# Sequence changes in a minibinder against an archaeal GTPase

The target is a protein-synthesizing GTPase from Archaea.

Target sequence: MATMLSGSALMDGAMLVIAANETCPQPQTKEHLMALELVGIKKIVIVQNKIDVIPQKEALKHYEQIRSFVKGTIAENAPIIPVSAQKVINMGALVQALDQTIPIPERDPDAEPMMLLARSFDINKPGSSWRDLKGGVIGGSLIRGVLKEGEDIEIRPGRQVQAENRIRWEPIETKITTINAGSKKVAEATPGGLLGIGTKLDPALTKSDALAGQVAGHPGKLPPVWEKARFRVTLMERVVGVSSEMQIEPLKHHEPLMLSVGTAVTVGVVVNTKKDVVEVTLKRPVCAEIGARIAISRQLGGRWRLIGMGVLTE

Starting binder sequence: MYIDFDSDTITNILILIGKGDKVFVKRKKDGSFIVQFDIKNPDGEEETVFVKLKNKDEFKEFIILLLLKL

Predicted starting complex, target first:
Amino acid sequence: MATMLSGSALMDGAMLVIAANETCPQPQTKEHLMALELVGIKKIVIVQNKIDVIPQKEALKHYEQIRSFVKGTIAENAPIIPVSAQKVINMGALVQALDQTIPIPERDPDAEPMMLLARSFDINKPGSSWRDLKGGVIGGSLIRGVLKEGEDIEIRPGRQVQAENRIRWEPIETKITTINAGSKKVAEATPGGLLGIGTKLDPALTKSDALAGQVAGHPGKLPPVWEKARFRVTLMERVVGVSSEMQIEPLKHHEPLMLSVGTAVTVGVVVNTKKDVVEVTLKRPVCAEIGARIAISRQLGGRWRLIGMGVLTE
Amino acid sequence: MYIDFDSDTITNILILIGKGDKVFVKRKKDGSFIVQFDIKNPDGEEETVFVKLKNKDEFKEFIILLLLKL
């Protein structure tokens, strides 16, 4: 789940596939719909699949179950396309709905660039000559603005430094040396694709995804770095993937939570709860805007399970 | 994993699809599509796959094949 959430932050739309011969909602359907909202997917097409295996009357009833289920969610106004891939029924309508619903990216080139980092690498071979060493590489998605070869960039939260027996985080500043959009080298990056960016960073700083979950942009223009966070919480009713009957209990003081924000994953320890607002101390700080969506997971049976979502308030 | 639409590679990948209900889609300015979904590799671990489809015809063909497996 956490890996899927990290990867899907780079996509613009989704199909939600629901089999017509299964009741709606299934336990996991609620979790999956919440997960789509958490990663910022705004455009959804609902596919009612396998309509060929049930009577038309039952497919219509199931269609209404879907409409009732999505009411009040991000998918409330999503088109619901009944199809049969086996019989090739209504597939043209599905493709048309996807084409009309999922936008061709339009990006504001004047917006301050913000790139979510999913990966970072050392691309040097063992035994490379010091003269041939290439700088560290960062990978991810540019969600707004434009980055150009040769520009200075800042990465937040950056790196840990020890000062006066305390661990602090300091932003990293570097320069873009190369940009790859997929396999193609380009002079500038625009939103809408996966990017690999070469930098002048020491490869030791980018090695083994050390910068995954961080945010890159122009120096001084990135959102704040949060070491404590307050967010408004919406908890799910039941835990999915463990037991269909396990109810989700309220958040407790001192409880550790796994929190996903964009591509960042960290542990937050609950220090205050009041009604639907929770305050946590983050073990690893995150760079995020107010209004950022937070996936909230609790450890159950030795595994982290999604229990709800949050919206960053301060 | 990134793959281009190719009948042999797609067939092998589609065999590994478990039951799922989420398929992510990105449209590109050149008319191509990227589709993201999960598979279970032979070691039983989840792996995310990205399929590049060069136009609407490939996109339609792939979506039919994908929905047949889901």

All structures and binding effects here come from computation rather than measurement.

## L67->Y

Does L67->Y affect how the binder is predicted to bind the target?

Prediction: It seems to, and binding weakens sharply. In the parent (the best design so far), L67 sits on the second helix, nestles against target V17, V47 and M91, and makes a backbone hydrogen bond to target N49. With tyrosine, the binder cannot be placed reliably. The larger ring and its polar hydroxyl probably fit poorly in this hydrophobic pocket. L67 stays.

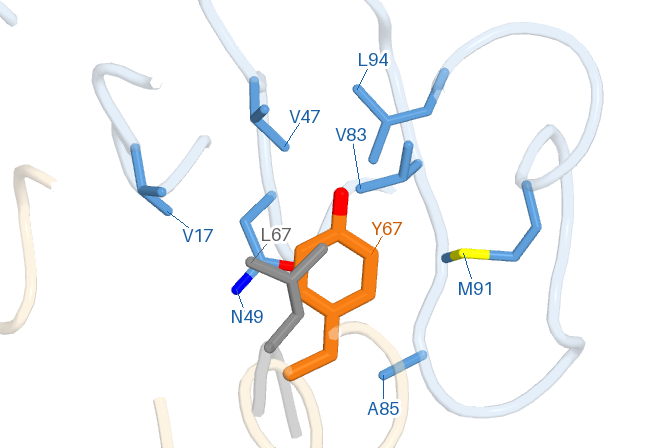
L67->Y near target V17, V47, N49 and M91, with the old side chain gray, the new one orange and target residues blue. Here and below, any dashes link polar atoms that lie close in one sampled model; only those that persist from model to model count as bonds in the text.

## I64->V

What does I64->V do to the binder's predicted affinity?

Prediction: Nothing meaningful; affinity holds steady. Binder I64, on the second helix, rests against target M91, and valine does the same. Both are branched and hydrophobic, so the extra carbon of isoleucine appears dispensable. The parent keeps I64.

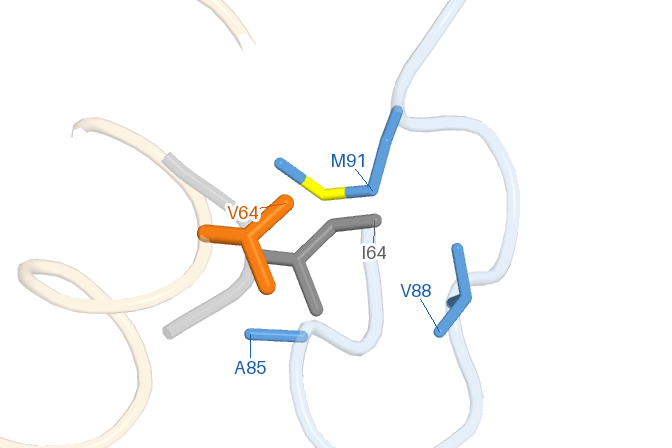
I64->V beside target A85, V88 and M91.

## V23->N, F24->D and L68->M

Is the variant with V23->N, F24->D and L68->M expected to be a stronger or weaker binder than the parent?

Prediction: Weaker. On the parent's second strand, V23 pairs its backbone with target M15, while F24 lies among target S8, M11, A14, L36 and I41. Binder L68, on the second helix, meets target A85 and Q86.

The variant has no dependable binding arrangement. Putting a charged aspartate into a mostly hydrophobic patch is a plausible cause, but the three changes cannot be separated. None is kept.

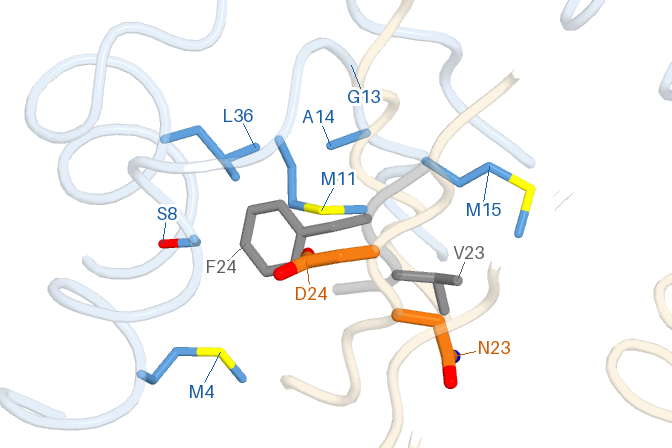
F24->D and V23->N laid onto the parent's pose, near target M11, A14, M15 and L36.

## L67->R

Does L67->R tend to improve or spoil modelled binding?

Prediction: It tends to spoil it badly. Leucine's hydrophobic fit against target V17, V47 and M91 gives way to an uncertain placement of the whole binder. Arginine, like tyrosine, is likely too large for the pocket, and burying its charge would add a further cost. The change is dropped.

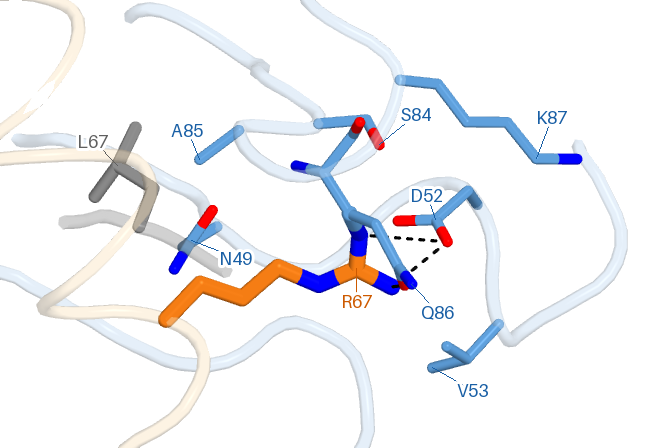
L67->R with target N49, D52, A85 and Q86.

## V23->Q

Is the V23->Q variant a predicted improvement over the parent?

Prediction: No, it is on par. Valine, on the binder's second strand, touches target M15 and shares backbone hydrogen bonding with it. Glutamine makes no consistent target contact, and the binder adopts a different pose. The contacts do not explain the even result, nor do they show that glutamine suits the original site. V23 remains.

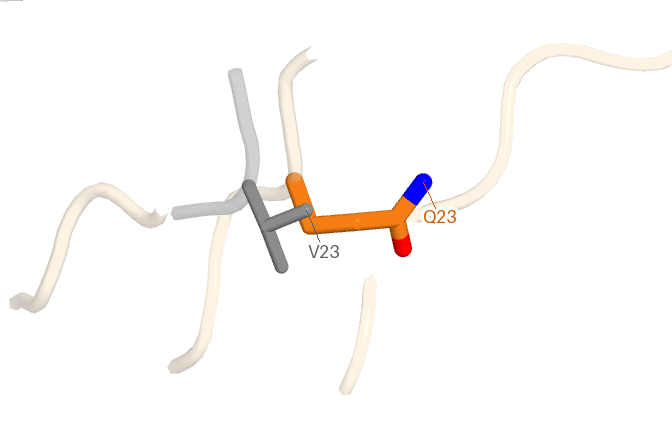
V23->Q with the parent laid onto the new pose and no target residue near enough to draw.

## D21->W, R27->M and K60->T

Do D21->W, R27->M and K60->T together affect computed binding?

Prediction: They seem to, and binding becomes far weaker. In the parent, loop residue D21 pairs its backbone with target V17 and hydrogen-bonds to target H32. Binder R27, on the second strand, forms a salt bridge with target D99 and hydrogen-bonds to the backbone of target D99 and I102. Binder K60, on the second helix, lies across target M91 and V95.

No trustworthy pose emerges for the variant. Methionine cannot supply arginine's polar bonds, tryptophan may crowd the loop, and threonine has less reach than lysine. Any of these could contribute, and all three are discarded.

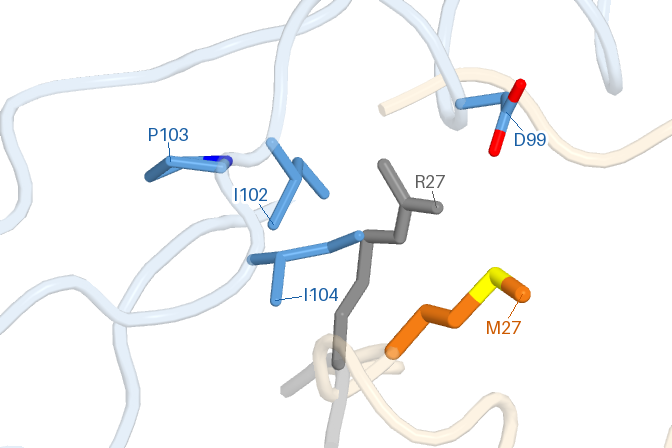
R27->M laid onto the parent's pose, beside target D99, I102, P103 and I104.

## G20->N

What does G20->N do to the expected affinity?

Prediction: It raises it. Neither residue at this binder loop position keeps contact with the target. Elsewhere, binder Q36 now touches target G7, and binder L70 gains a backbone hydrogen bond to target K50. The benefit looks indirect: asparagine is less flexible than glycine and may steady the loop leading into the second strand. This variant becomes the parent.

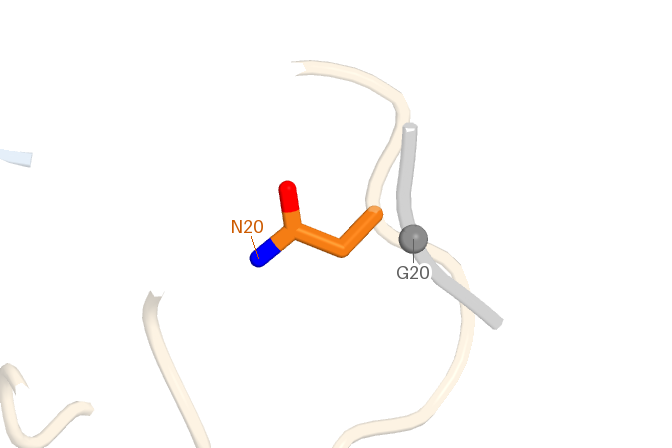
G20->N, with no target residue close enough to be shown.

## I63->L

Is the I63->L variant modelled as a stronger or weaker binder than the parent?

Prediction: Much stronger. On the parent's second helix, I63 contacts target M15 and M91. Leucine keeps target M15 and reaches L94 in place of M91. The two side chains are the same size, but leucine branches farther from the backbone, which may suit this hydrophobic groove better and generally favors a helix.

The gain comes even though binder K28 loses contact with target G193, and binder I34 with target L194. L63 is carried forward with N20.

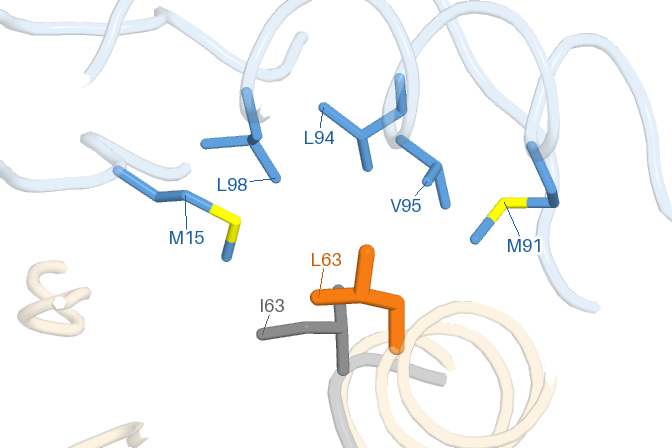
I63->L among target M15, M91, L94, V95 and L98.

## L70->Q

Is L70->Q predicted to improve or spoil binding?

Prediction: It seems to do neither. The binder's last residue gives up its contact with target V17 but retains its backbone hydrogen bond to target K50. Binder I34 also regains target L194. A backbone bond does not require leucine, which may explain why the chain end tolerates a polar residue. The parent keeps L70.

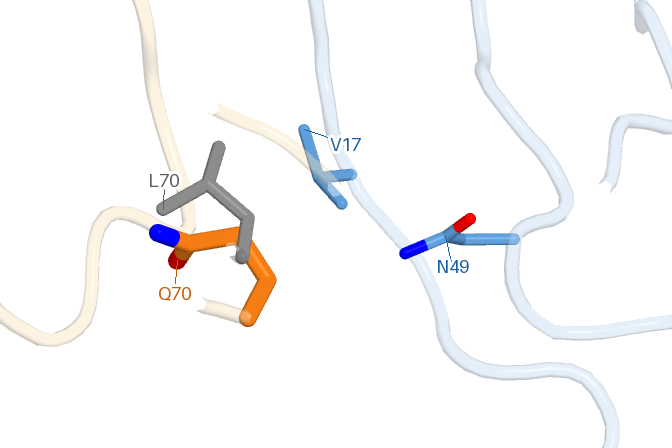
L70->Q near target V17 and N49.

## L63->P

Is the L63->P variant an improvement over the parent in computed binding?

Prediction: No, it is a large step backward. Leucine fits against target M15 and L94, whereas the proline variant finds no convincing position on the target. Proline lacks the backbone NH that a helix uses for hydrogen bonding, so it probably distorts the binder's second helix as well as filling the groove poorly. L63 is retained.

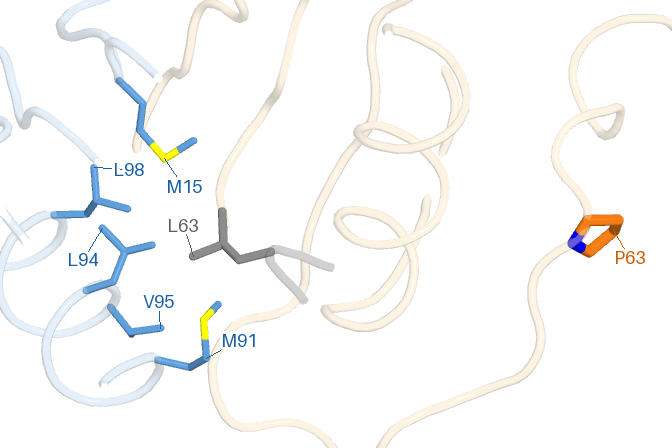
L63->P laid onto the parent's pose, with target M15, M91, L94, V95 and L98.

## R27->W

Does R27->W alter predicted binding?

Prediction: It seems to, and binding weakens greatly. Tryptophan still touches target D99, I102 and I104 and adds L98. However, it loses arginine's salt bridge to target D99 and the hydrogen bonds to the backbone of target D99 and I102. Binder V25 also parts from target I102, and binder K56 from target D99. Extra hydrophobic surface apparently cannot replace a positive hydrogen-bond donor at this acidic site. The change is not kept.

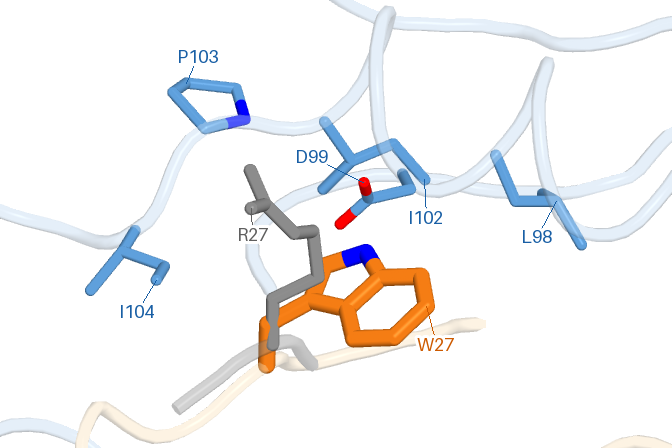
R27->W beside target L98, D99, I102 and I104.

## I64->W

What does I64->W do to the modelled affinity?

Prediction: It lowers it steeply. Isoleucine's contact with target M91 disappears, and tryptophan instead leans on target A85 and hydrogen-bonds to its backbone. Since valine is tolerated here, the position seems to need a compact side chain that can sit against target M91. I64 stays.

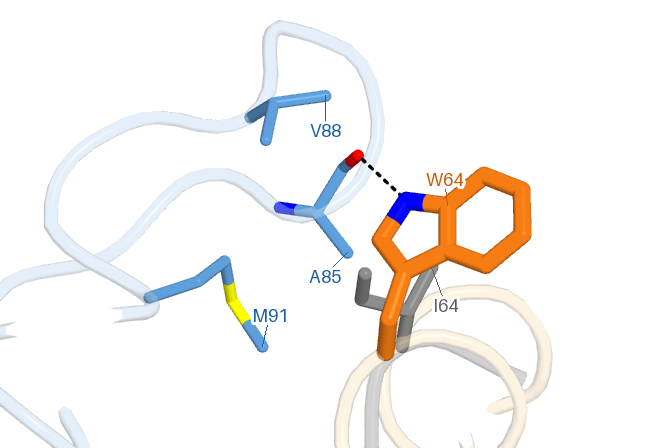
I64->W with target A85, V88 and M91.

## D21->G, K22->I and R27->K

Is the variant with D21->G, K22->I and R27->K predicted to be a stronger or weaker binder than the parent?

Prediction: Stronger. Each position keeps its partners. Binder G21 preserves the backbone pairing with target V17, and binder I22, on the second strand, covers target M4, H32 and L36 as lysine does. Binder K27 reproduces arginine's salt bridge, hydrogen bonds and packing around target D99, I102 and I104. Elsewhere, binder Y2, F33 and I34 gain contacts with target R119, D99 and L194, respectively.

Isoleucine may suit its largely hydrophobic neighbors better than lysine, but no variant isolates any of these changes. All three enter the new parent.

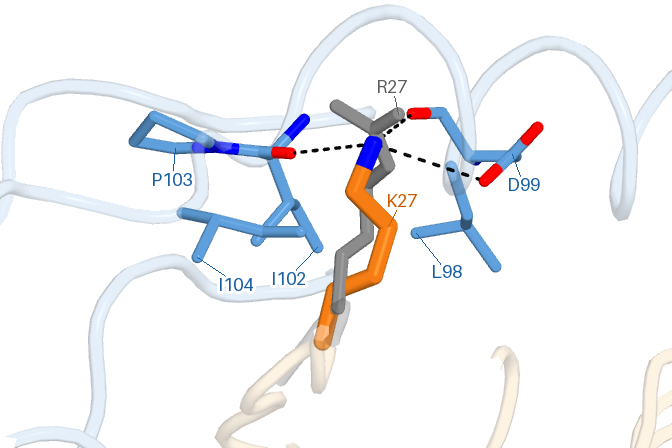
R27->K near target L98, D99, I102 and I104.

## V25->I

Does V25->I tend to help or harm computed binding?

Prediction: It seems to do neither. This second-strand binder position keeps its backbone pairing with target D12 and G13 and its contact with target I102. Isoleucine also reaches target L98, and binder K19 gains a backbone hydrogen bond to target Q28. In exchange, binder F33 loses target D99, and binder I34 and Q36 lose target M11. The gains and losses may cancel. V25 remains.

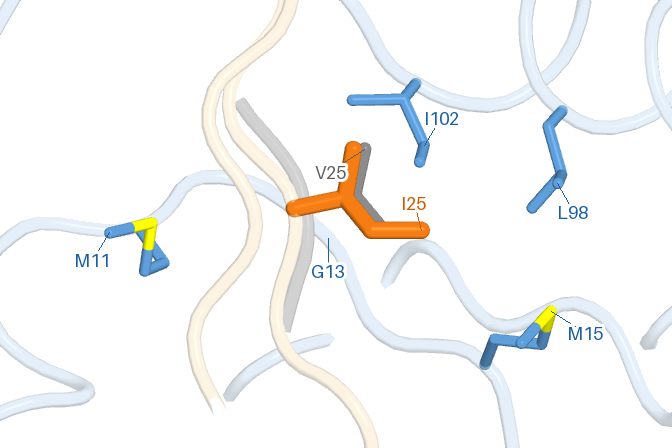
V25->I among target M11, G13, M15, L98 and I102.

## L67->F

Is the L67->F variant expected to improve on the parent?

Prediction: No, it is a major setback. Phenylalanine retains leucine's neighbors, target V17, V47, N49 and M91, and adds target V83 and L94. Yet the binder's pose changes, and the backbone hydrogen bond to target N49 is lost. Taken with tyrosine and arginine, this suggests that the pocket limits size and shape even for a hydrophobic side chain. L67 is kept.

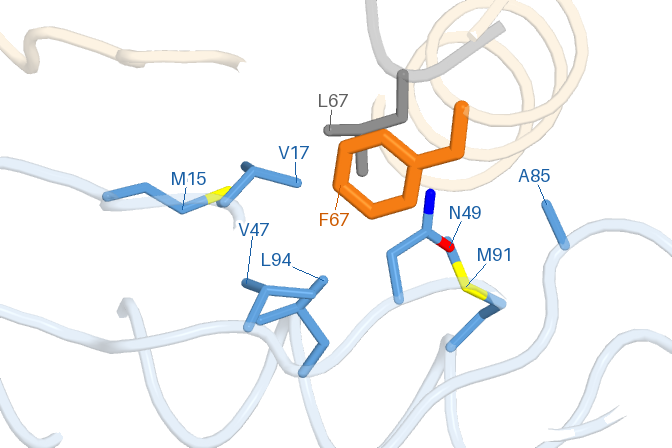
L67->F with target V17, V47, N49, M91 and L94.

## F24->Y

Does F24->Y affect how well the binder is predicted to bind?

Prediction: It does not appear to. Both rings sit among target M4, S8, M11, A14, L36 and I41, so the patch seems to have room for the hydroxyl. Binder I34 loses target M11, and binder Q36 loses its hydrogen bonds to the backbone of target M4 and S8, at no clear net cost. The parent keeps F24.

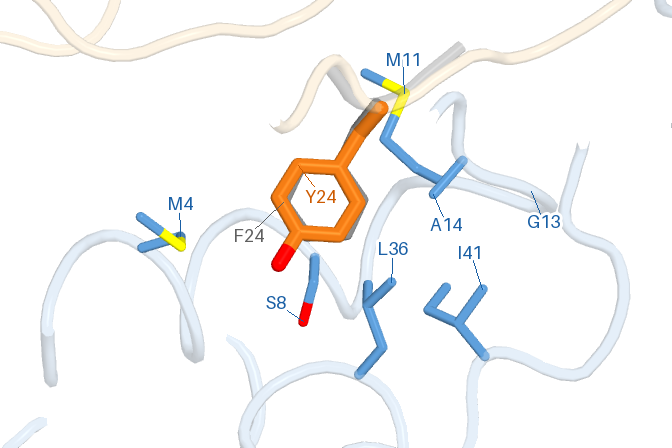
F24->Y among target M4, S8, M11, A14, L36 and I41.

## The best design overall

The best design carries G20->N, D21->G, K22->I, R27->K and I63->L. It is predicted to bind far better than the starting binder, and its interface is modelled with confidence.

Final binder sequence: MYIDFDSDTITNILILIGKNGIVFVKKKKDGSFIVQFDIKNPDGEEETVFVKLKNKDEFKEFLILLLLKL

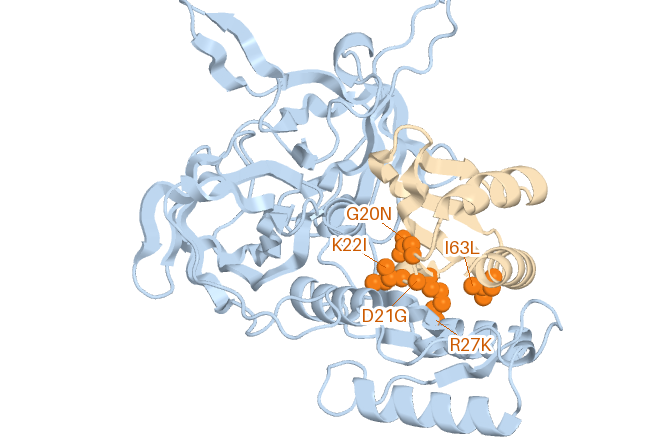
The final complex, with the target pale blue, the binder pale orange and side chains that differ from the start as orange spheres.

## What this target wants from a binder

The predictions favor an interface carried by a strand and a helix. Binder positions 21, 23 and 25 pair their backbones with target V17, M15, G13 and D12. Alongside them, phenylalanine or tyrosine at binder position 24 covers a hydrophobic patch, and arginine or lysine at 27 meets target D99. Asparagine is favored at binder position 20, while G21, I22 and K27 are supported as an improvement only together.

On the binder's helix, the predictions favor aliphatic side chains: leucine at 63 against target M15 and L94, isoleucine or valine at 64 against target M91, and leucine at 67 against target V17, V47 and M91. The binder's final position accepts either leucine or glutamine.

The predictions argue against aromatic rings or arginine at binder position 67, tryptophan at 27 or 64, and proline at 63. A bulkier side chain can reach more of the target and still lower predicted affinity, probably by costing a polar bond or disturbing the fit.